# A helical minibinder against a Bacteroidota tetratricopeptide repeat protein

The target is a tetratricopeptide repeat-containing protein from Bacteroidota, possibly a single domain of it. Its binding site lies across several of its stacked helices and takes in a few loop residues.

Target sequence: MKRFNQAWLLDPKNENAYWGYAAVYFSFNDINEASKQLDKGLLLNPNSSNILTDKATIYMVSYMNDHQINNLNKAIEVFNQSYKIDPSNQNTLFKLSASYFYKKDCSNAWKYYNECVKLGEQPITREYTEALKNQCKM

The starting binder has 73 residues, including two helices joined by a loop, and its placement on the target is uncertain.

Starting sequence: MMSLEERLRRLRESHREAAYELLRLLESGDDDEEAINRAMQELHRWYFDFFRVLLSFSVDGDRRRDRDRDRDR

Predicted starting complex, target first:
Amino acid sequence: MKRFNQAWLLDPKNENAYWGYAAVYFSFNDINEASKQLDKGLLLNPNSSNILTDKATIYMVSYMNDHQINNLNKAIEVFNQSYKIDPSNQNTLFKLSASYFYKKDCSNAWKYYNECVKLGEQPITREYTEALKNQCKM
Amino acid sequence: MMSLEERLRRLRESHREAAYELLRLLESGDDDEEAINRAMQELHRWYFDFFRVLLSFSVDGDRRRDRDRDRDR
Repeated sequence: MKRFNQAWLLDPKNENAYWGYAAVYFSFNDINEASKQLDKGLLLNPNSSNILTDKATIYMVSYMNDHQINNLNKAIEVFNQSYKIDPSNQNTLFKLSASYFYKKDCSNAWKYYNECVKLGEQPITREYTEALKNQCKM
Repeated sequence: MMSLEERLRRLRESHREAAYELLRLLESGDDDEEAINRAMQELHRWYFDFFRVLLSFSVDGDRRRDRDRDRDR
């Protein structure tokens, strides 16, 4: 019987372990530790679209709680890093569109919305689509 | 009318089983890579659901506030 080394997901060279632990910490509402785990994952692979998207989501959550524009701008910066790495990541596209919606940047909100929809099966809610049309009439 | 904090708490509870399953797999030394990957994918679906809850709540609040503002002048 073949046994995995119990540490293969805890291997400091495996960014997926840090991505997984970050999700666990976030699910227990330990946002600070979740962010630290994502940073460790980015040290191993700075080009992980999934980890960048999760880190940007943490900034977006902070913005929605404290309404500090610096958090929204930081979220957009990190979502854009993820977009440059994988422009077909629909989770990134949806969240990037929503971030520009809150920034009242209608051109970019529609741009990333349309790119997400064009890829097919997509995460965008009807509620967001209606809000985007109302705020950003084309 | 459920508050944002209550909606997020319920979402965290609904994903707690996936979090515990991933921890169990990581600590047990289980060699089932597919089970580990499924648990990781299920738990990361939670980030997606979390954001959809945040966005849906904020959009609904803005629409209600606009209607109240019109009535209040």

All structures and binding outcomes here are computational predictions, not measurements. Each round makes one binder mutation in the best design so far and is compared with that design.

## The C-terminal part of helix 2

Round 1 tests p.Leu54Phe, and the ranking is essentially unchanged. The binder has no reliable placement with either leucine or the larger aromatic ring, so there are no contacts to interpret. Leu54 stays.

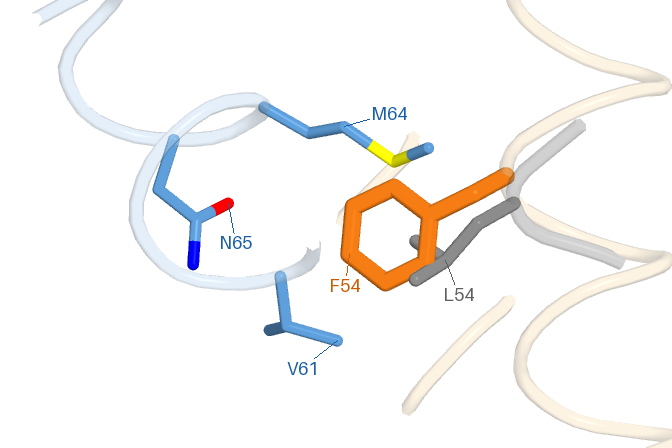
Binder p.Leu54Phe near target Val61, Met64 and Asn65, with the old side chain gray, the new one orange and target residues blue. Each close-up shows one of several predicted models, with close polar atoms joined by dashes; the discussion ignores those that don't recur across predictions.

In round 2, p.Leu55Val has no clear predicted effect. The shorter valine rests against the target's Tyr128, whereas the parent has no dependable pose. That contact brings no advantage in rank, and Leu55 is retained.

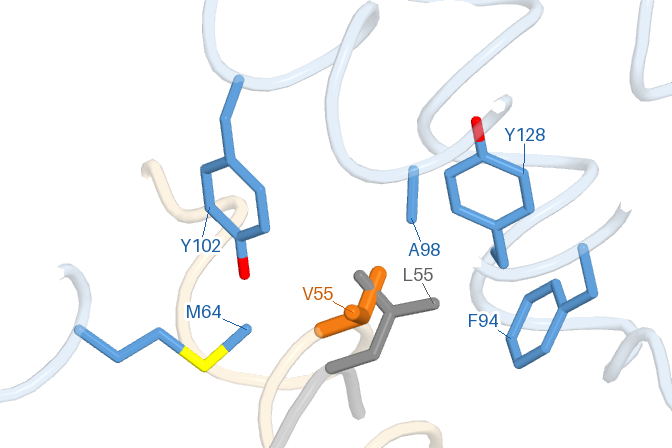
Binder p.Leu55Val with target Met64, Phe94, Ala98, Tyr102 and Tyr128.

Round 3 introduces p.Val59Ile, which is predicted to stabilize the complex. Where the parent's placement is unresolved, Ile59 now lies against the target's Tyr128 and Ala131. Its extra carbon may help it reach this nonpolar patch and anchor helix 2. The mutation is carried forward.

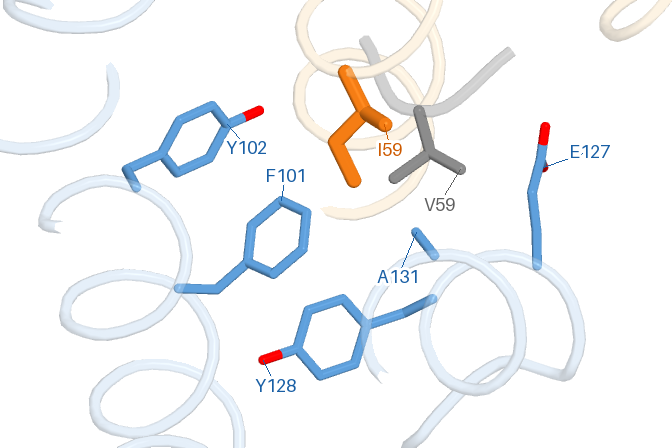
Binder p.Val59Ile with target Tyr102, Tyr128 and Ala131.

## Helix 1 and the middle of helix 2

With p.Leu26Met in round 4, predicted affinity stays about level. Both leucine and methionine at this helix 1 position touch the target's Tyr21. A flexible hydrophobic chain of similar size seems to serve equally well, and Leu26 remains.

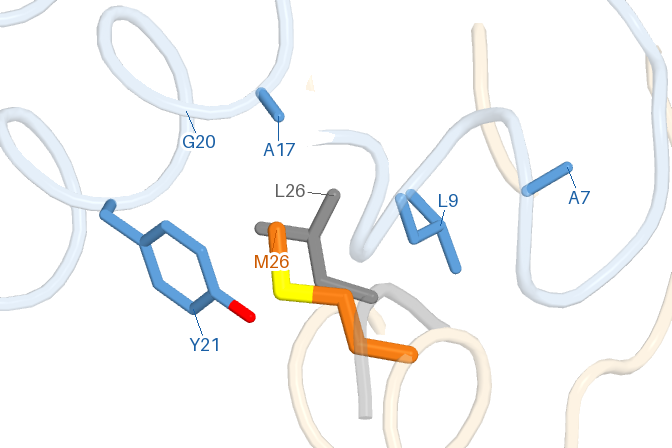
Binder p.Leu26Met with target Ala17, Gly20 and Tyr21.

Round 5 tries p.Tyr20Leu, and the design ranks about the same. Leucine takes over the tyrosine's contact with the target's Phe28, suggesting that this contact needs neither an aromatic ring nor a hydroxyl. The binder keeps Tyr20.

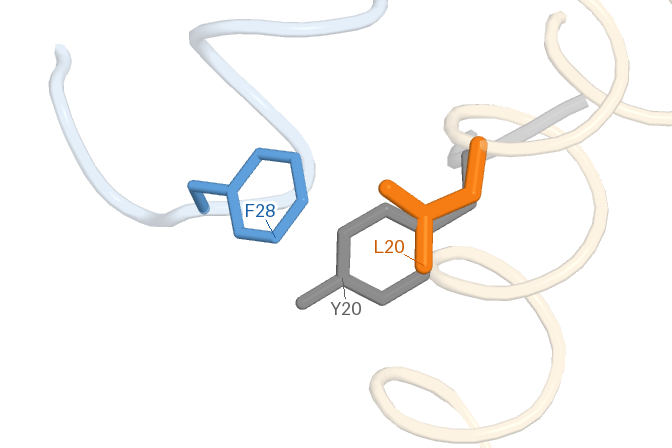
Binder p.Tyr20Leu beside target Phe28.

In round 6, p.Trp46Phe is expected to enhance affinity greatly. Both rings, midway along helix 2, sit against the target's Phe26 and Ser27. Elsewhere, binder Tyr47 gains contact with target Thr57, while binder Leu55 loses target Met64. The smaller ring may let the helix seat better, though the contacts alone do not explain so large a gain. Phe46 joins Ile59 in the best design so far.

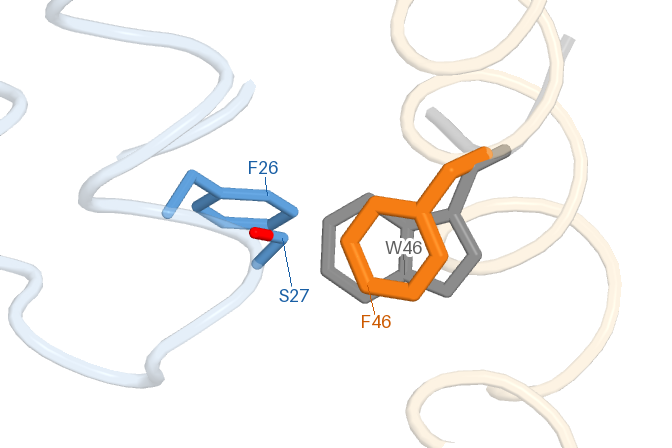
Binder p.Trp46Phe with target Phe26 and Ser27.

The predicted effect of p.Leu22Thr, in round 7, is negative. Threonine still meets the target's Gly20 and Val24 from helix 1, but it is shorter, more polar and less suited to a helix than leucine. Binder Ala19 also loses target Phe28, and binder Tyr47 and Arg52 lose their hydrogen bonds to the backbone of target Asp54 and Pro123, respectively. Poorer filling of this nonpolar spot may shift the whole binder. Leu22 stays.

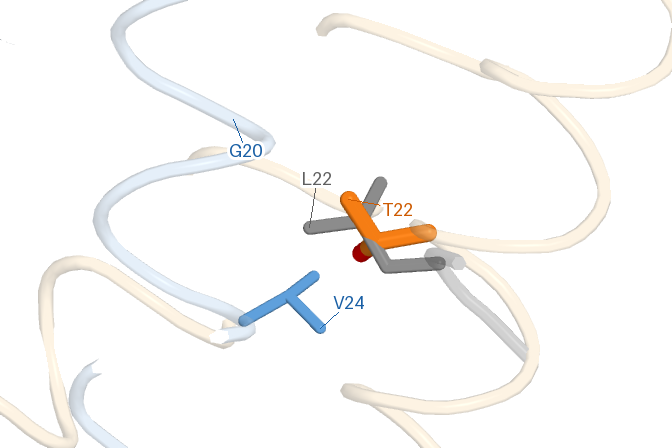
Binder p.Leu22Thr with target Gly20 and Val24.

Round 8 makes p.Leu26Phe, with little change in predicted affinity. The ring keeps leucine's contacts with target Ala17, Gly20 and Tyr21 and also reaches Trp8. Binder His44 gains a hydrogen bond to the backbone of target Trp19, while binder Arg52 loses its bond to target Pro123. There is apparently room for a larger side chain but no net benefit, so it is not adopted.

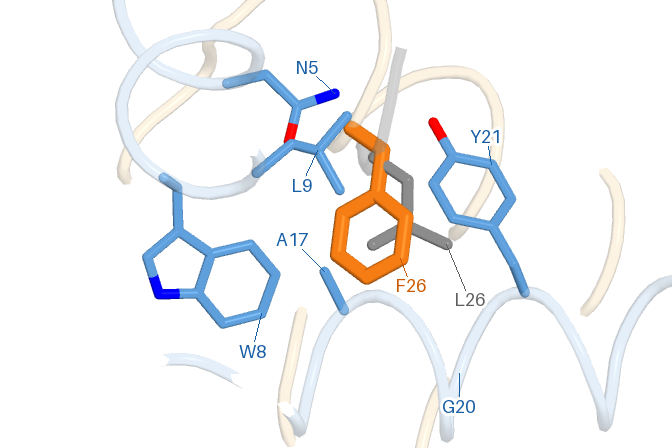
Binder p.Leu26Phe with target Trp8, Ala17, Gly20 and Tyr21.

In round 9, p.Leu22Phe ranks lower. The ring touches the same target residues as leucine, Gly20 and Val24, but its neighbors move: binder Ala19 trades target Phe28 for Val24, and binder Leu26 leaves target Ala17 and Gly20. The added bulk probably displaces helix 1. Taken with the threonine result, this suggests that leucine's size and shape suit the position, and it is retained.

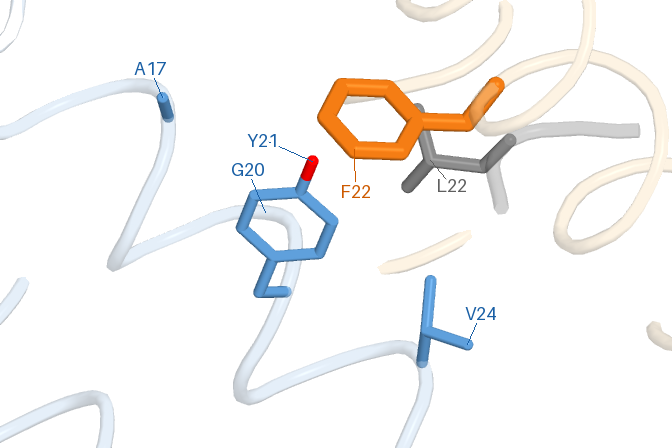
Binder p.Leu22Phe with target Gly20 and Val24.

Round 10 tests p.Phe46Gln, which is predicted to destabilize the complex severely. Glutamine makes no lasting contact where phenylalanine meets target Phe26 and Ser27. Binder Arg16 picks up target Phe28, but binder Leu22 loses target Val24, and binder Leu26 loses target Ala17 and Gly20. This spot appears to need a hydrophobic side chain, with phenylalanine fitting better than tryptophan. Phe46 is kept.

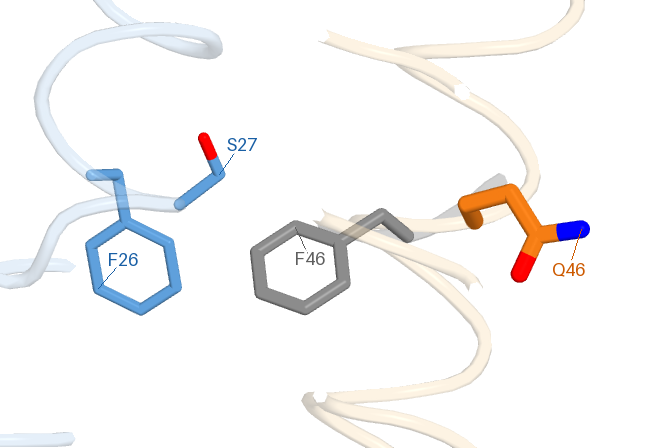
Binder p.Phe46Gln with target Phe26 and Ser27.

With p.Ala19Phe in round 11, predicted affinity is much lower. Alanine on helix 1 sits against the target's Phe28, whereas the new ring meets Ser27, and binder Leu26 loses target Gly20. The helix likely passes too close to the target here to accommodate a ring. Ala19 remains.

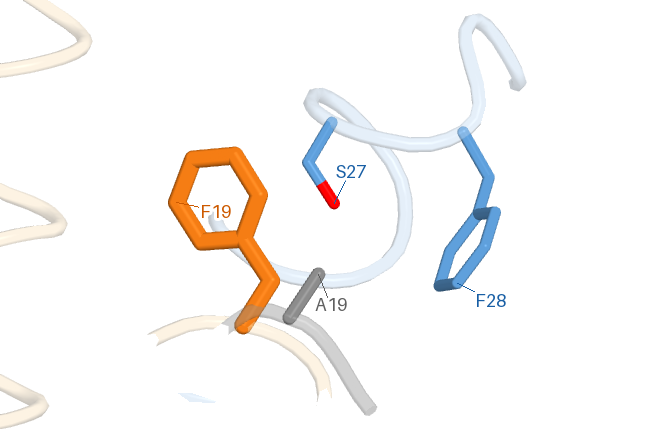
Binder p.Ala19Phe with target Ser27 and Phe28.

## The connecting loop and the flanks of the interface

Round 12 introduces p.Glu33Asp, and the predicted effect is neutral. Glutamate, near the start of helix 2, has no persistent target partner, and aspartate only grazes the target's Arg3. Binder Tyr47 loses contact with target Ala23. Swapping one acid for another seems to matter little at this edge, and Glu33 stays.

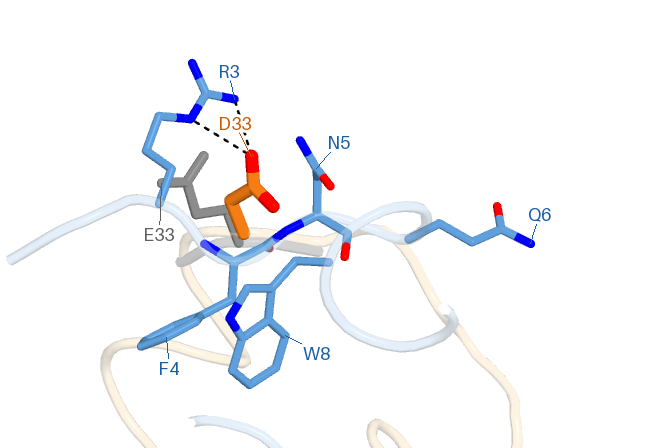
Binder p.Glu33Asp near target Arg3, Asn5 and Trp8.

In round 13, p.Arg52Phe is expected to reduce affinity. Arginine on helix 2 lies along target Phe94 and Thr125 and hydrogen-bonds to the backbone of Pro123. Phenylalanine touches all three but cannot form that bond. Binder Tyr47 also loses its bond to target Asp54 and its contact with Thr57, and binder Leu26 loses target Ala17. Since round 8 tolerates losing the Pro123 bond, the rigid ring's effect on the pose may matter more. Arg52 is retained.

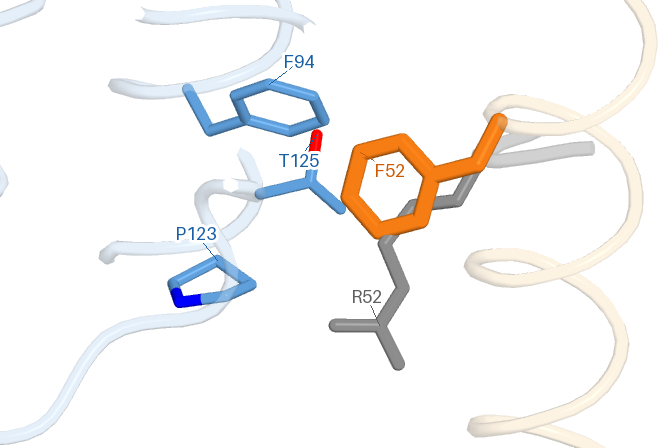
Binder p.Arg52Phe with target Phe94, Pro123 and Thr125.

Round 14 tries p.Asp31Leu in the loop between the helices, and the design ranks lower. Aspartate touches the target's Asn5, while leucine touches Trp8 instead. Leucine against tryptophan looks favorable, so the contacts do not explain the decline; aspartate may simply suit the loop's shape and exposure better. Asp31 stays.

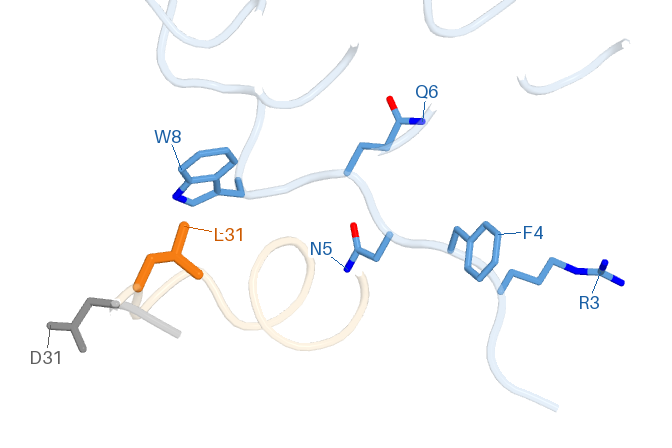
Binder p.Asp31Leu near target Asn5 and Trp8.

The predicted effect of p.Leu26Ile in round 15 is negative. Isoleucine holds on to target Tyr21 but gives up Ala17 and Gly20, and binder Arg52 loses its bond to target Pro123. Methionine and phenylalanine are both tolerated here, so the likely problem is isoleucine's branching next to the backbone, which restricts how it fits. Leu26 is kept.

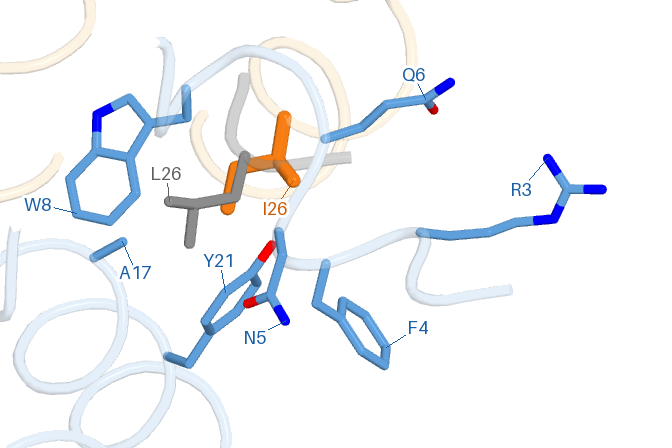
Binder p.Leu26Ile with target Ala17 and Tyr21.

## The inward faces of the two helices

In round 16, p.Leu43Lys is predicted to destabilize the complex strongly. Leucine on helix 2 covers target Ala23 and Val24, while lysine contacts Trp19 and Ala23. Binder Ala19 loses target Phe28, and binder Arg52 loses both target Phe94 and its bond to Pro123. Placing a charge on this nonpolar surface is probably costly enough to disturb both helices. Leu43 remains.

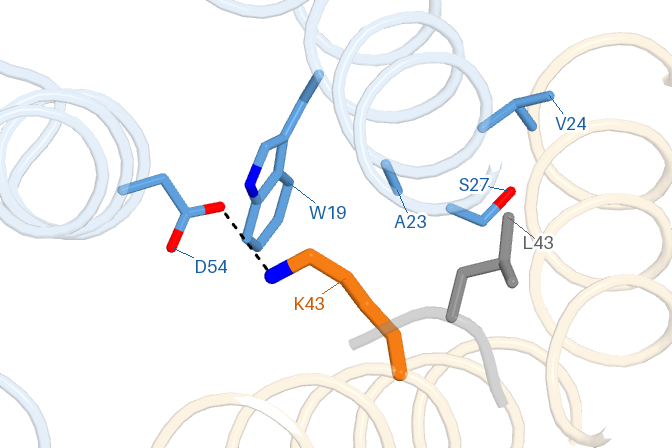
Binder p.Leu43Lys with target Trp19, Ala23 and Val24.

Round 17 tests p.Ala19Val, which ranks far lower. Valine still touches target Phe28, but binder Leu23 loses target Tyr21, binder Leu26 loses target Gly20, and binder Arg52 loses its bond to target Pro123. As with phenylalanine, extra volume seems to push helix 1 out of place, even when it amounts to only two methyl groups. Ala19 is retained.

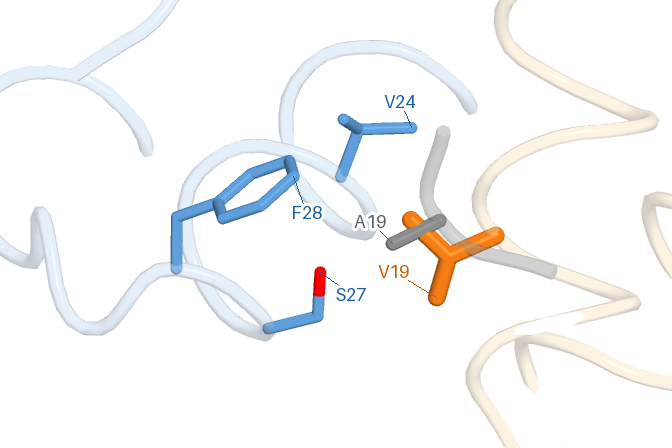
Binder p.Ala19Val with target Val24, Ser27 and Phe28.

Round 18 repeats p.Leu55Val, now alongside Phe46 and Ile59, and predicted affinity is lower. Leucine nestles against target Phe94, Tyr102 and Tyr128, whereas valine only brushes Met64, Tyr102 and Tyr128. Binder Phe51 also loses target Met64. Valine appears too short for this pocket, a shortfall that may be hidden in round 2, where the parent has no settled pose. Leu55 stays.

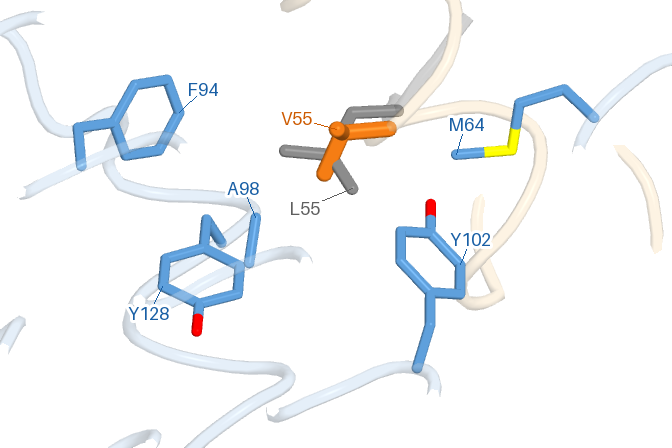
Binder p.Leu55Val with target Met64, Phe94, Tyr102 and Tyr128.

In round 19, p.Tyr47Ile is expected to enhance affinity. Tyrosine touches target Ala23, Phe26, Asp54 and Thr57 and hydrogen-bonds to the Asp54 backbone. Isoleucine keeps only Ala23 and Phe26, and binder Arg52 loses its bond to target Pro123. The lost contacts do not account for the gain, but a compact nonpolar side chain may fit more easily and avoid burying a hydroxyl. Ile47 is carried forward.

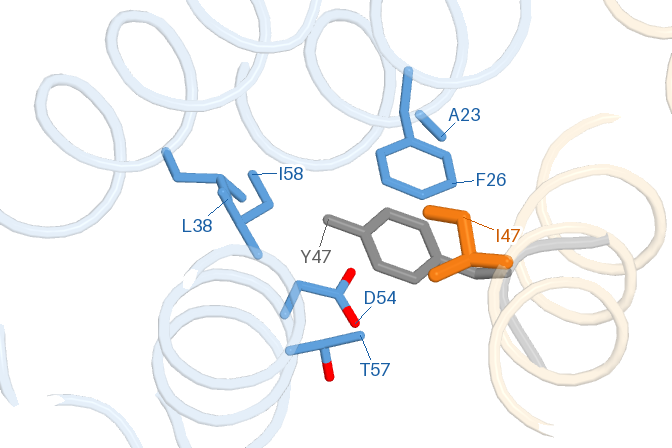
Binder p.Tyr47Ile with target Ala23, Phe26, Asp54 and Thr57.

## The assembled interface

The best design overall carries p.Trp46Phe + p.Tyr47Ile + p.Val59Ile. It ranks far higher than the starting binder, and its interface is predicted with confidence.

Final sequence: MMSLEERLRRLRESHREAAYELLRLLESGDDDEEAINRAMQELHRFIFDFFRVLLSFSIDGDRRRDRDRDRDR

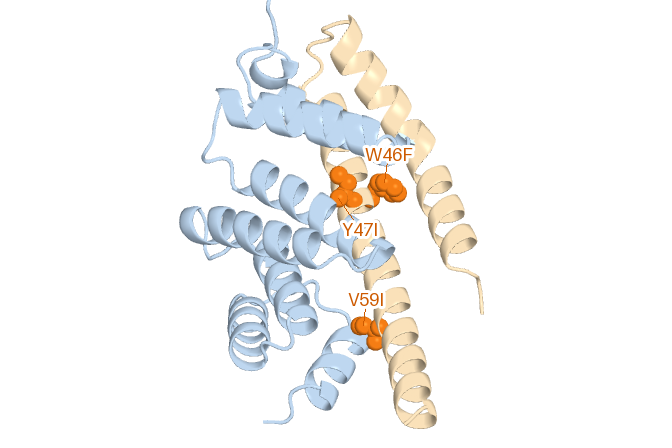
The final complex, with the target pale blue, the binder pale orange and the side chains that differ from the start as orange spheres.

The predictions favor a largely hydrophobic face with closely matched side-chain sizes. On binder helix 1, they favor alanine at 19 against target Phe28 and leucine at 22 over target Gly20 and Val24. Binder position 26, beside target Tyr21, accepts leucine, methionine or phenylalanine, and position 20 accepts tyrosine or leucine.

On binder helix 2, they favor Leu43, Phe46 and Ile47 against the target's patch of Ala23, Val24, Phe26 and Ser27. Further along, binder Leu55 fills the pocket lined by target Met64, Phe94, Ala98, Tyr102 and Tyr128, and Ile59 covers target Tyr128 and Ala131. Binder Phe48, Phe50 and Phe51 add packing between these patches in the model, although no round tests them. The same goes for the modelled hydrogen bonds from binder Arg12, Glu27, His44 and Ser58 to target Ser27 and Asn29, Tyr21, Trp19 and Tyr102, respectively.

In the binder, the predictions disfavor extra bulk at 19, threonine or phenylalanine at 22, isoleucine at 26, lysine at 43, glutamine or tryptophan at 46, and valine at 55. They also prefer Asp31 and Arg52 to the hydrophobic replacements tried. Overall, they favor side chains that let both helices sit close to the target, even at the cost of a contact or hydrogen bond.